Interviewer: How does a minibinder grip a surface where greasy phenylalanine rings lie among charged glutamates and lysines? Covering the rings risks cutting those charges off from water. That is the problem at this site on the ribonuclease P protein component from the Parcubacteria group.

The target sequence is: MLPSPNRLRNKSDFARVLKNGKSKNSRFLSLRFIGNDCPFSRLGLLVSKKAFKKANQRNRIKRKLREALRANLSLIKPGQDIIFIARGGLEKNTLKETEATTFFLLEEAGLAKNNKQA

The starting binder is: QEKSLDAYLAILVIFPEYPNAAVILMKNGGRPVSLTINGKEVEMKEVSFRKDMALIKLKPDVKVSKGDEVVLKDSKGREWKGKVLTIEKANQ

Folding the sequences together gives this model.
Amino acid sequence: MLPSPNRLRNKSDFARVLKNGKSKNSRFLSLRFIGNDCPFSRLGLLVSKKAFKKANQRNRIKRKLREALRANLSLIKPGQDIIFIARGGLEKNTLKETEATTFFLLEEAGLAKNNKQA
Amino acid sequence: QEKSLDAYLAILVIFPEYPNAAVILMKNGGRPVSLTINGKEVEMKEVSFRKDMALIKLKPDVKVSKGDEVVLKDSKGREWKGKVLTIEKANQ
């Protein structure tokens, strides 16, 4: 489970990110993001009934995504609202593949903290 | 045969205007210094390394298939062997 300050919860905040945010995409996972005025980045998940019909499937995908994001959480720049959107086919990815995909998207979006060389 | 930790190429992203990219997971690894795919060393255009993950950008002409053998040498002098697990293409 993500820490409370890092959870994007409000419907209006979700709508702002979805309408006005920038996006980066991979085959099974997308993210949308926009700056916020908070000292923390806030992360949301979108695992829709339209894309995934079974409730237990959606719950497994959400759990896997939360775990992958928690593994990468310390690498994420502050001050961003970010929604990760599961696309059909993501249910077939392992946790490690999901961690790799979230890392890739965060890097391509410029949302990962700079790593010190060495 | 030397013991190696699991390394895998989880993502290869191909954009018309960008180089190919690979993400490699290396438990307790160092910064990547060389990468070989199917016995052929490839140029690493850009490397982002964080904790136990590396994002490595490759030239657009590098061809990669699922199951290809991958060998990565890191800055700590270790050799990581693995296989390409997943190929992803961006819809852009």

Designer: Nothing here is measured, so every structure and every effect on binding is a model's prediction. Each candidate is compared with the working design, the best one so far.

Interviewer: The first candidate changes the binder's A to S at position 10, R to Y at position 50 and A to E at position 90. What happens?

Designer: It ranks worse. Binder R50, on strand 3, originally lies against target L75 and F103 and pairs with target E107, a salt bridge tyrosine cannot make. Both alanines only graze the target. The candidate has no reliable placement, so the cause is uncertain.

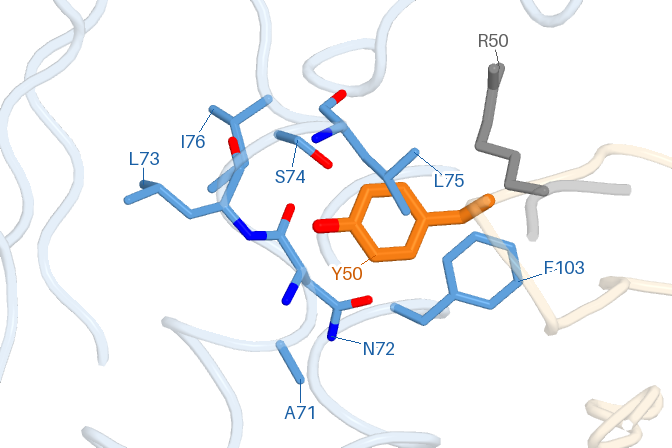
R to Y at position 50, overlaid on the earlier pose near target L75 and F103, with the old side chain gray, the new orange and target residues blue. The close-ups each come from a single predicted structure, whose polar contacts are dashed; the text counts only contacts that most of the models share.

Interviewer: What about S to E at position 4, E to S at position 46, R to F at position 50 and V to I at position 70?

Designer: Predicted binding is stronger, and all four mutations enter the working design. Binder F50 gives up the salt bridge but rests against target S74, L75, F103 and N114, plausibly suiting that partly oily patch. Binder S48 loses its hydrogen bond to target E107. The other mutated positions make little or no contact, though F50's contribution is not isolated.

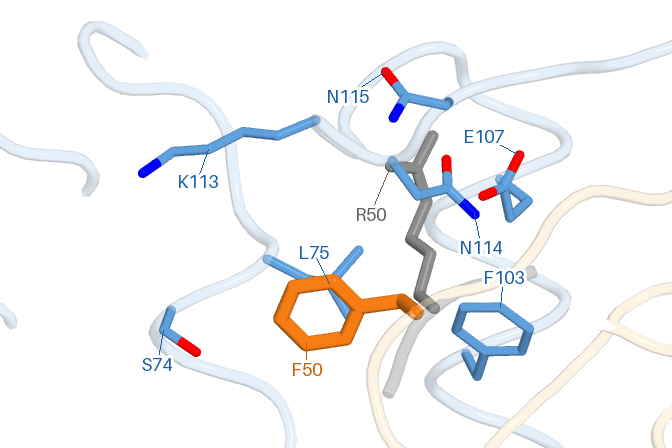
R to F at position 50, beside target S74, L75, F103 and E107.

Interviewer: And V to A at position 47, K to D at position 51 and L to I at position 85?

Designer: That ranks far worse, with no dependable pose. Beforehand, binder V47 shares a backbone hydrogen bond with target Q117, while the other two barely reach the target. Alanine favors strands less than valine, but the contacts alone don't explain the drop.

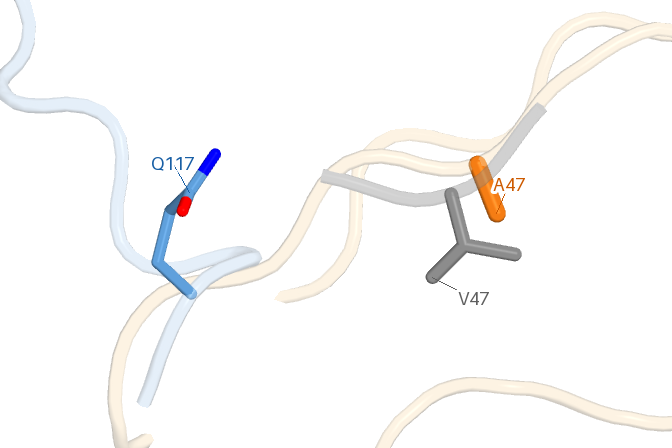
V to A at position 47, beside target Q117.

Interviewer: How about I to A at position 24, L to I at position 55 and T to M at position 86?

Designer: This is expected to be a much stronger binder, and all three carry forward. Binder I55, on strand 4, keeps leucine's contacts with target F103, F104 and E107. Binder M86, on strand 6, trades a hydrogen bond to target E97 for packing against target F28 and E97. Position 24 makes no steady contact.

The binder also shifts. Its V23 leaves the target, its strand 1 residues A10 and L12 meet target F104 and A100, and its Y8 hydrogen-bonds to target E108. The benefit may come from this reseating.

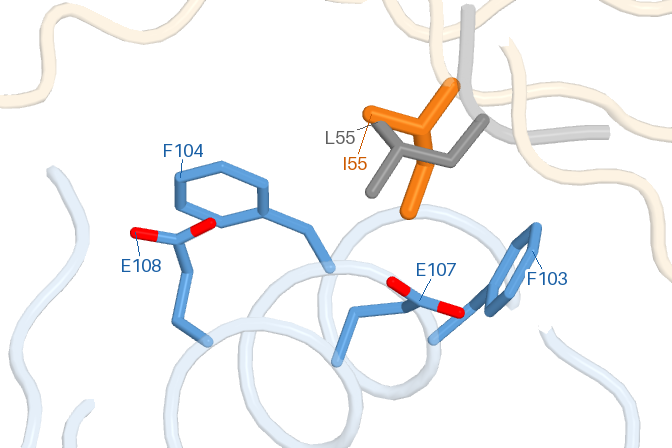
L to I at position 55, among target F103, F104, E107 and E108.

Interviewer: Next, K to I at position 51, K to R at position 57 and E to Q at position 88?

Designer: Predicted binding is much weaker. Binder R57 preserves the salt bridge to target E108, but I51 loses lysine's hydrogen bond to the backbone of target A71. Binder position 88 switches its hydrogen bonding from the target's R27 backbone to S26 and T101. The pose moves, undoing the new strand 1 contacts.

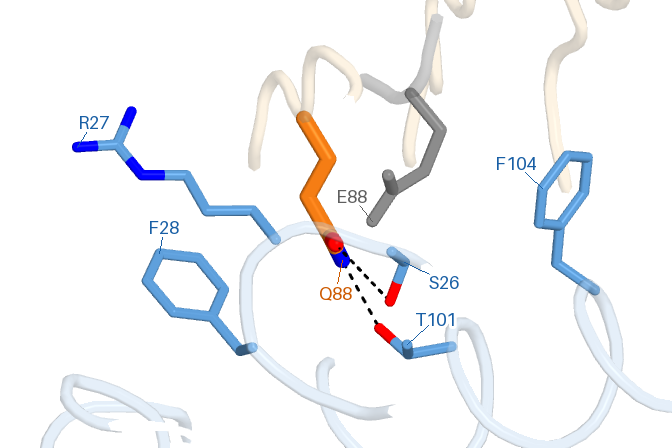
E to Q at position 88, near target S26, R27, F28 and T101.

Interviewer: What comes of D to Y at position 52, L to F at position 85 and M to F at position 86?

Designer: The set is predicted to be very damaging. Binder position 52 exchanges a salt bridge with target K96 for a hydrogen bond to target E99. In the shifted pose, neither new ring takes over the old packing against target K96, F28 and E97.

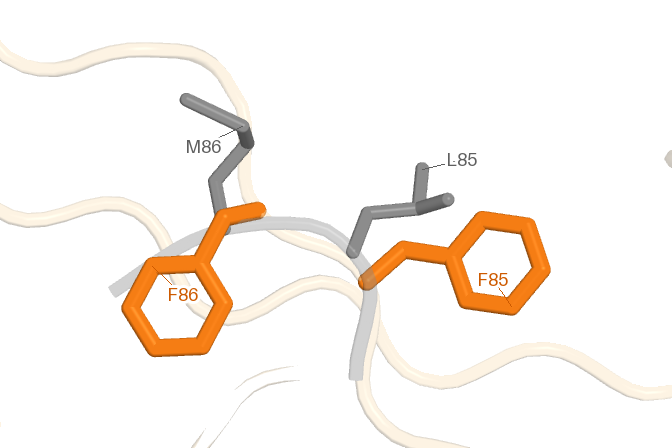
M to F at position 86 and L to F at position 85, with the old binder overlaid on the new pose.

Interviewer: And V to F at position 47, S to G at position 48 and E to K at position 88?

Designer: It ranks far worse and cannot be placed reliably. In the working design, binder S48 again hydrogen-bonds to target E107, and glycine removes its hydroxyl. Lysine reverses the charge beside target R27. Either could contribute.

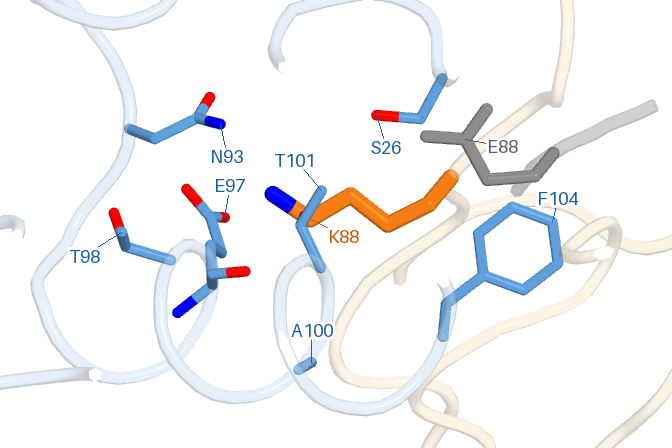
E to K at position 88, overlaid on the earlier pose near target S26, T101 and F104.

Interviewer: Take F to L at position 49, A to W at position 54, L to A at position 85 and E to N at position 88.

Designer: A much weaker binder is expected, with no trustworthy pose. Shorter side chains at 85 and 88 may no longer reach target K96 and R27, while tryptophan may crowd a spot where alanine just brushes target F103.

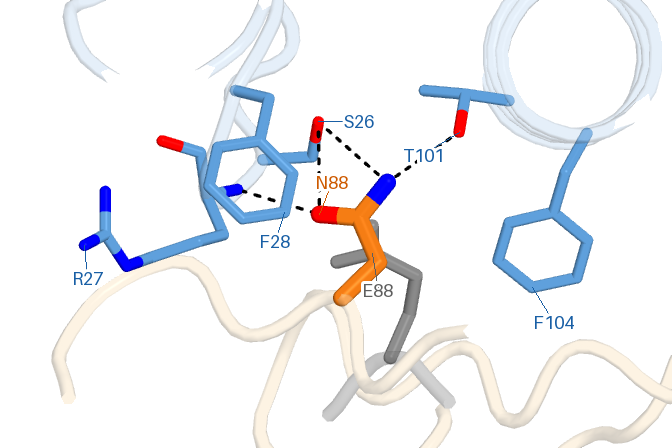
E to N at position 88, near target S26, R27 and F104.

Interviewer: What of Y to F at position 8, F to I at position 50, I to V at position 55 and L to P at position 85?

Designer: Predicted binding is far weaker, and the placement is unresolved. Binder position 8 loses the hydroxyl available to target E108, positions 50 and 55 shrink beside target F103, and proline may disrupt strand 6.

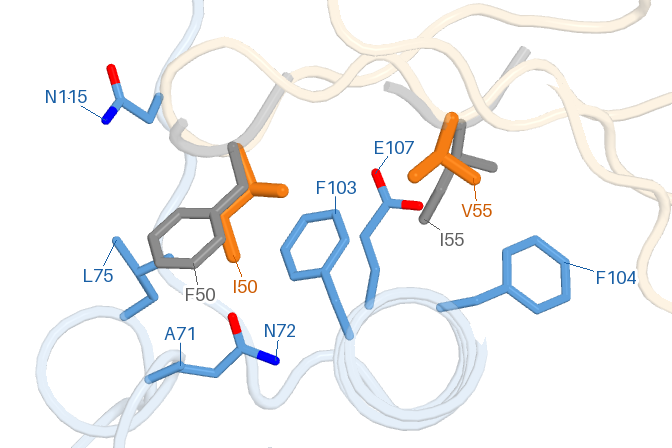
F to I at position 50 and I to V at position 55, near target L75, F103 and F104.

Interviewer: How do F to K at position 50, I to L at position 55 and M to I at position 86 fare?

Designer: They rank far worse. Binder K50 still touches target L75 and F103 and adds a salt bridge to target E107. However, binder L55 loses target F103, binder I86 loses target F28, and a shift breaks strand 1 contacts. The new charge pair apparently cannot compensate.

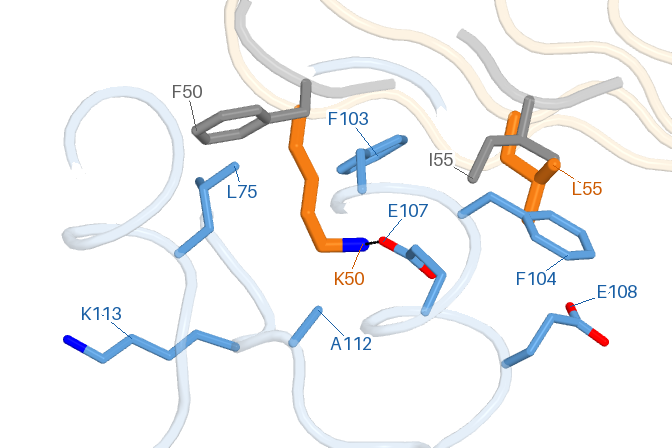
F to K at position 50 and I to L at position 55, near target L75, F103, F104 and E107.

Interviewer: Then L to M at position 12, R to M at position 31, I to F at position 55 and L to Y at position 85?

Designer: Together they are predicted to be very damaging. No convincing pose emerges. Binder L12, I55 and L85 already sit against the target helix carrying K96, A100 and F104, so larger replacements may not fit. Binder R31 has no steady contact to lose.

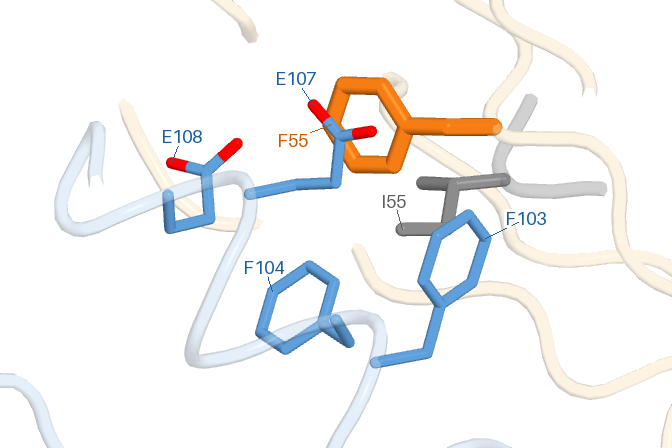
I to F at position 55, among target F103, F104, E107 and E108.

Interviewer: And E to S at position 4, F to R at position 50 and M to I at position 86?

Designer: Predicted binding is weaker. Binder R50 keeps target L75 and F103, replacing contact with target N72 by a hydrogen bond to target S74. Binder I86 again misses target F28, and position 4 stays uninvolved. Lost packing at either site may be responsible.

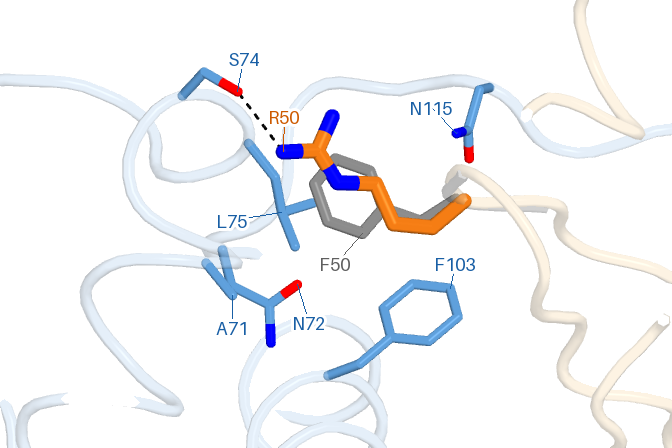
F to R at position 50, beside target N72, S74, L75 and F103.

Interviewer: Consider L to Y at position 12, I to M at position 14, P to A at position 32 and A to L at position 90.

Designer: That candidate ranks far worse. Binder Y12 and M14 keep their predecessors' partners, and A32 and L90 add contacts, so the mutated sites don't explain it. Elsewhere, binder M53 loses target E99 and F103, and binder F50 loses target N72, suggesting an indirect cost.

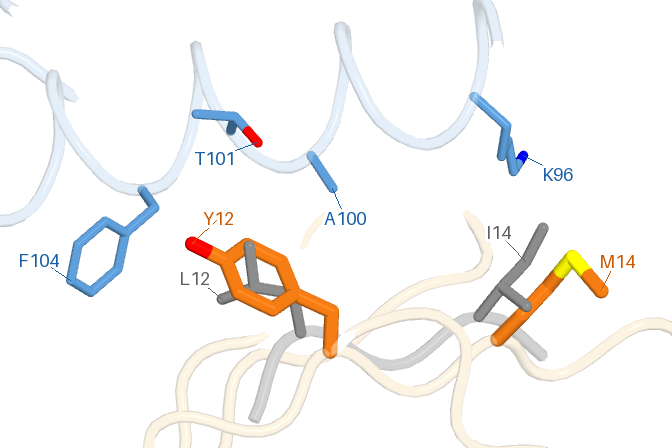
L to Y at position 12 and I to M at position 14, near target K96, A100 and F104.

Interviewer: What about I to Y at position 14, F to E at position 49, M to A at position 53 and I to R at position 55?

Designer: It is expected to be a much weaker binder, and its pose is uncertain. Binder M53 spans target K96, E99, A100 and F103, which alanine is unlikely to match. Arginine puts a charge where isoleucine covers the target's two neighboring rings.

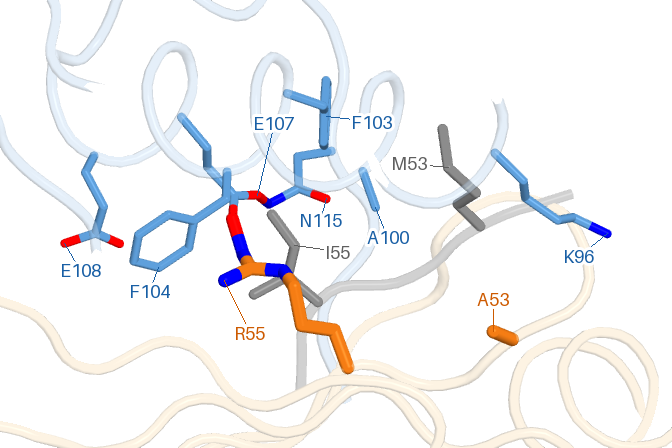
I to R at position 55 and M to A at position 53, near target A100, F103, F104 and E107.

Interviewer: And F to Y at position 49, F to A at position 50 and D to E at position 52?

Designer: This ranks worse. Binder Y49 gains a backbone hydrogen bond to target N115, but binder A50 retains only target F103, which binder M53 loses. Binder E52 still pairs with target K96 yet approaches target E99. Thinner packing and charge repulsion are both plausible costs.

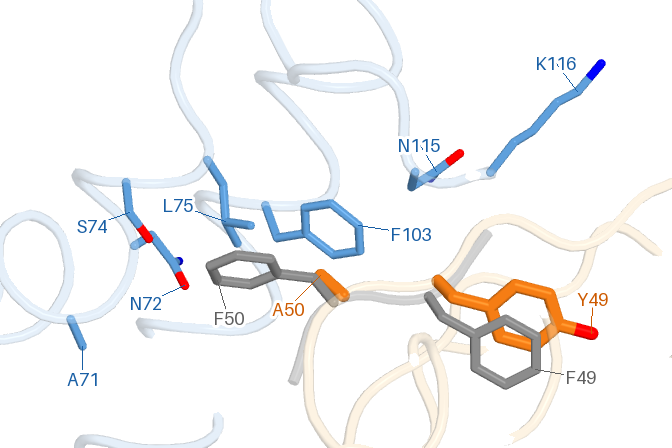
F to A at position 50 and F to Y at position 49, near target N72, L75, F103 and N115.

Interviewer: How about A to E at position 7, K to E at position 66 and M to K at position 86?

Designer: They are predicted to be tolerated, ranking about the same, so the working design stays. Binder position 7 makes no steady contact, and 66 loses its salt bridge to target E97. Binder K86 lies against that glutamate and hydrogen-bonds to target N93. These effects may be small, or may cancel.

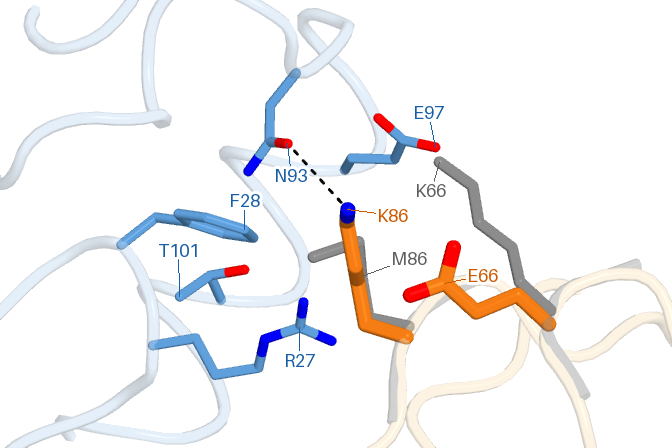
M to K at position 86 and K to E at position 66, near target F28, N93 and E97.

Interviewer: What follows from D to G at position 52, A to F at position 54, I to V at position 55 and E to M at position 88?

Designer: Predicted binding is much weaker, with no credible placement. Glycine removes the acid paired with target K96, methionine removes the polar group near target R27, and valine offers target F103 and F104 less surface. Added bulk at 54 could also interfere.

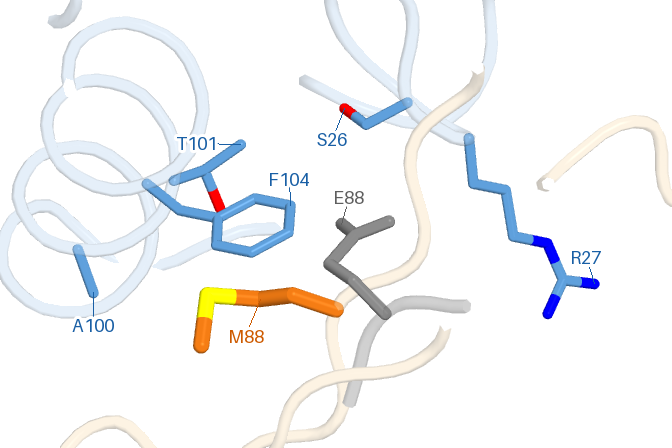
E to M at position 88, near target S26, R27 and F104.

Interviewer: Take L to M at position 12, I to K at position 55, E to K at position 88 and A to E at position 90.

Designer: The combination is predicted to be very damaging. Binder K55 forms salt bridges with target E107 and E108 but leaves target F103, which binder M12 now reaches. Target E108 loses its pairing with binder K57 and faces binder E90, a like charge. Binder K88 bonds to the target backbone at N25 instead of R27. The new pairs seem not to repay the disruption.

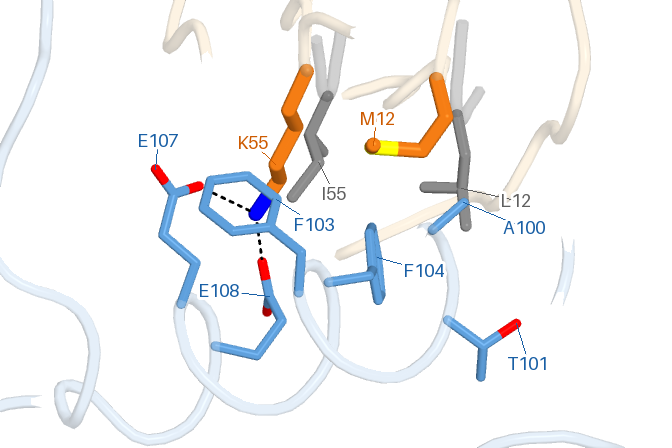
I to K at position 55 and L to M at position 12, near target F103, F104, E107 and E108.

Interviewer: And L to A at position 12, I to V at position 14 and K to P at position 66?

Designer: It ranks far worse. All three positions lose their target partners: A100 and F104 for 12, K96 for 14, and E97 for 66. The binder shifts, bringing its F15 and A21 onto target F104, which suggests that strand 1 side chains help set the pose.

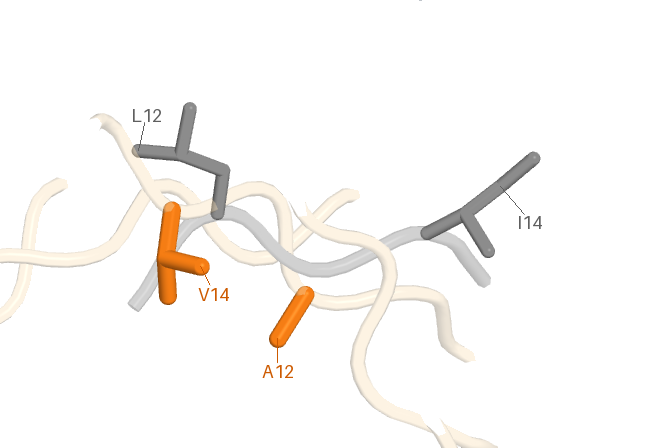
L to A at position 12 and I to V at position 14, with the old binder overlaid on the new pose.

Interviewer: Which design comes out best overall?

Designer: The fourth candidate, which carries the second's mutations along with its own: binder E4, A24, S46, F50, I55, I70 and M86. Its predicted binding is far stronger than the starting design's, and its interface is modelled with confidence.

Its sequence is: QEKELDAYLAILVIFPEYPNAAVALMKNGGRPVSLTINGKEVEMKSVSFFKDMAIIKLKPDVKVSKGDEIVLKDSKGREWKGKVLMIEKANQ

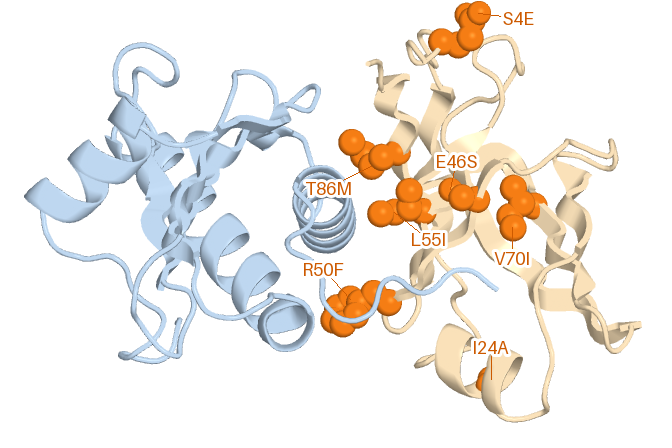
The whole final complex, with the target pale blue, the binder pale orange and side chains that differ from the start as orange spheres.

Interviewer: So what does this target want from a binder?

Designer: The predictions favor a fitted nonpolar face over target A100, F103 and F104: small A10 and medium-sized L12, M53 and I55 on the binder, with its aromatic F50 reaching target L75. Around that face they favor polar partners: binder D52 for target K96, binder Y8 and K57 for target E108, binder S48 for target E107, and binder E88 for the target's R27 backbone. The binder's aliphatic I14 and L85 flank target K96, while its position 86 appears to accept a long, flexible methionine or lysine.

Because the mutations come in groups, each preference is an inference. Still, the predictions argue against shrinking the central side chains, putting charges at binder positions 50 or 55, placing rings at 12, 54, 55 or 85, and replacing the glutamate at 88. They favor keeping the target's rings covered and pairing its charges from the rim.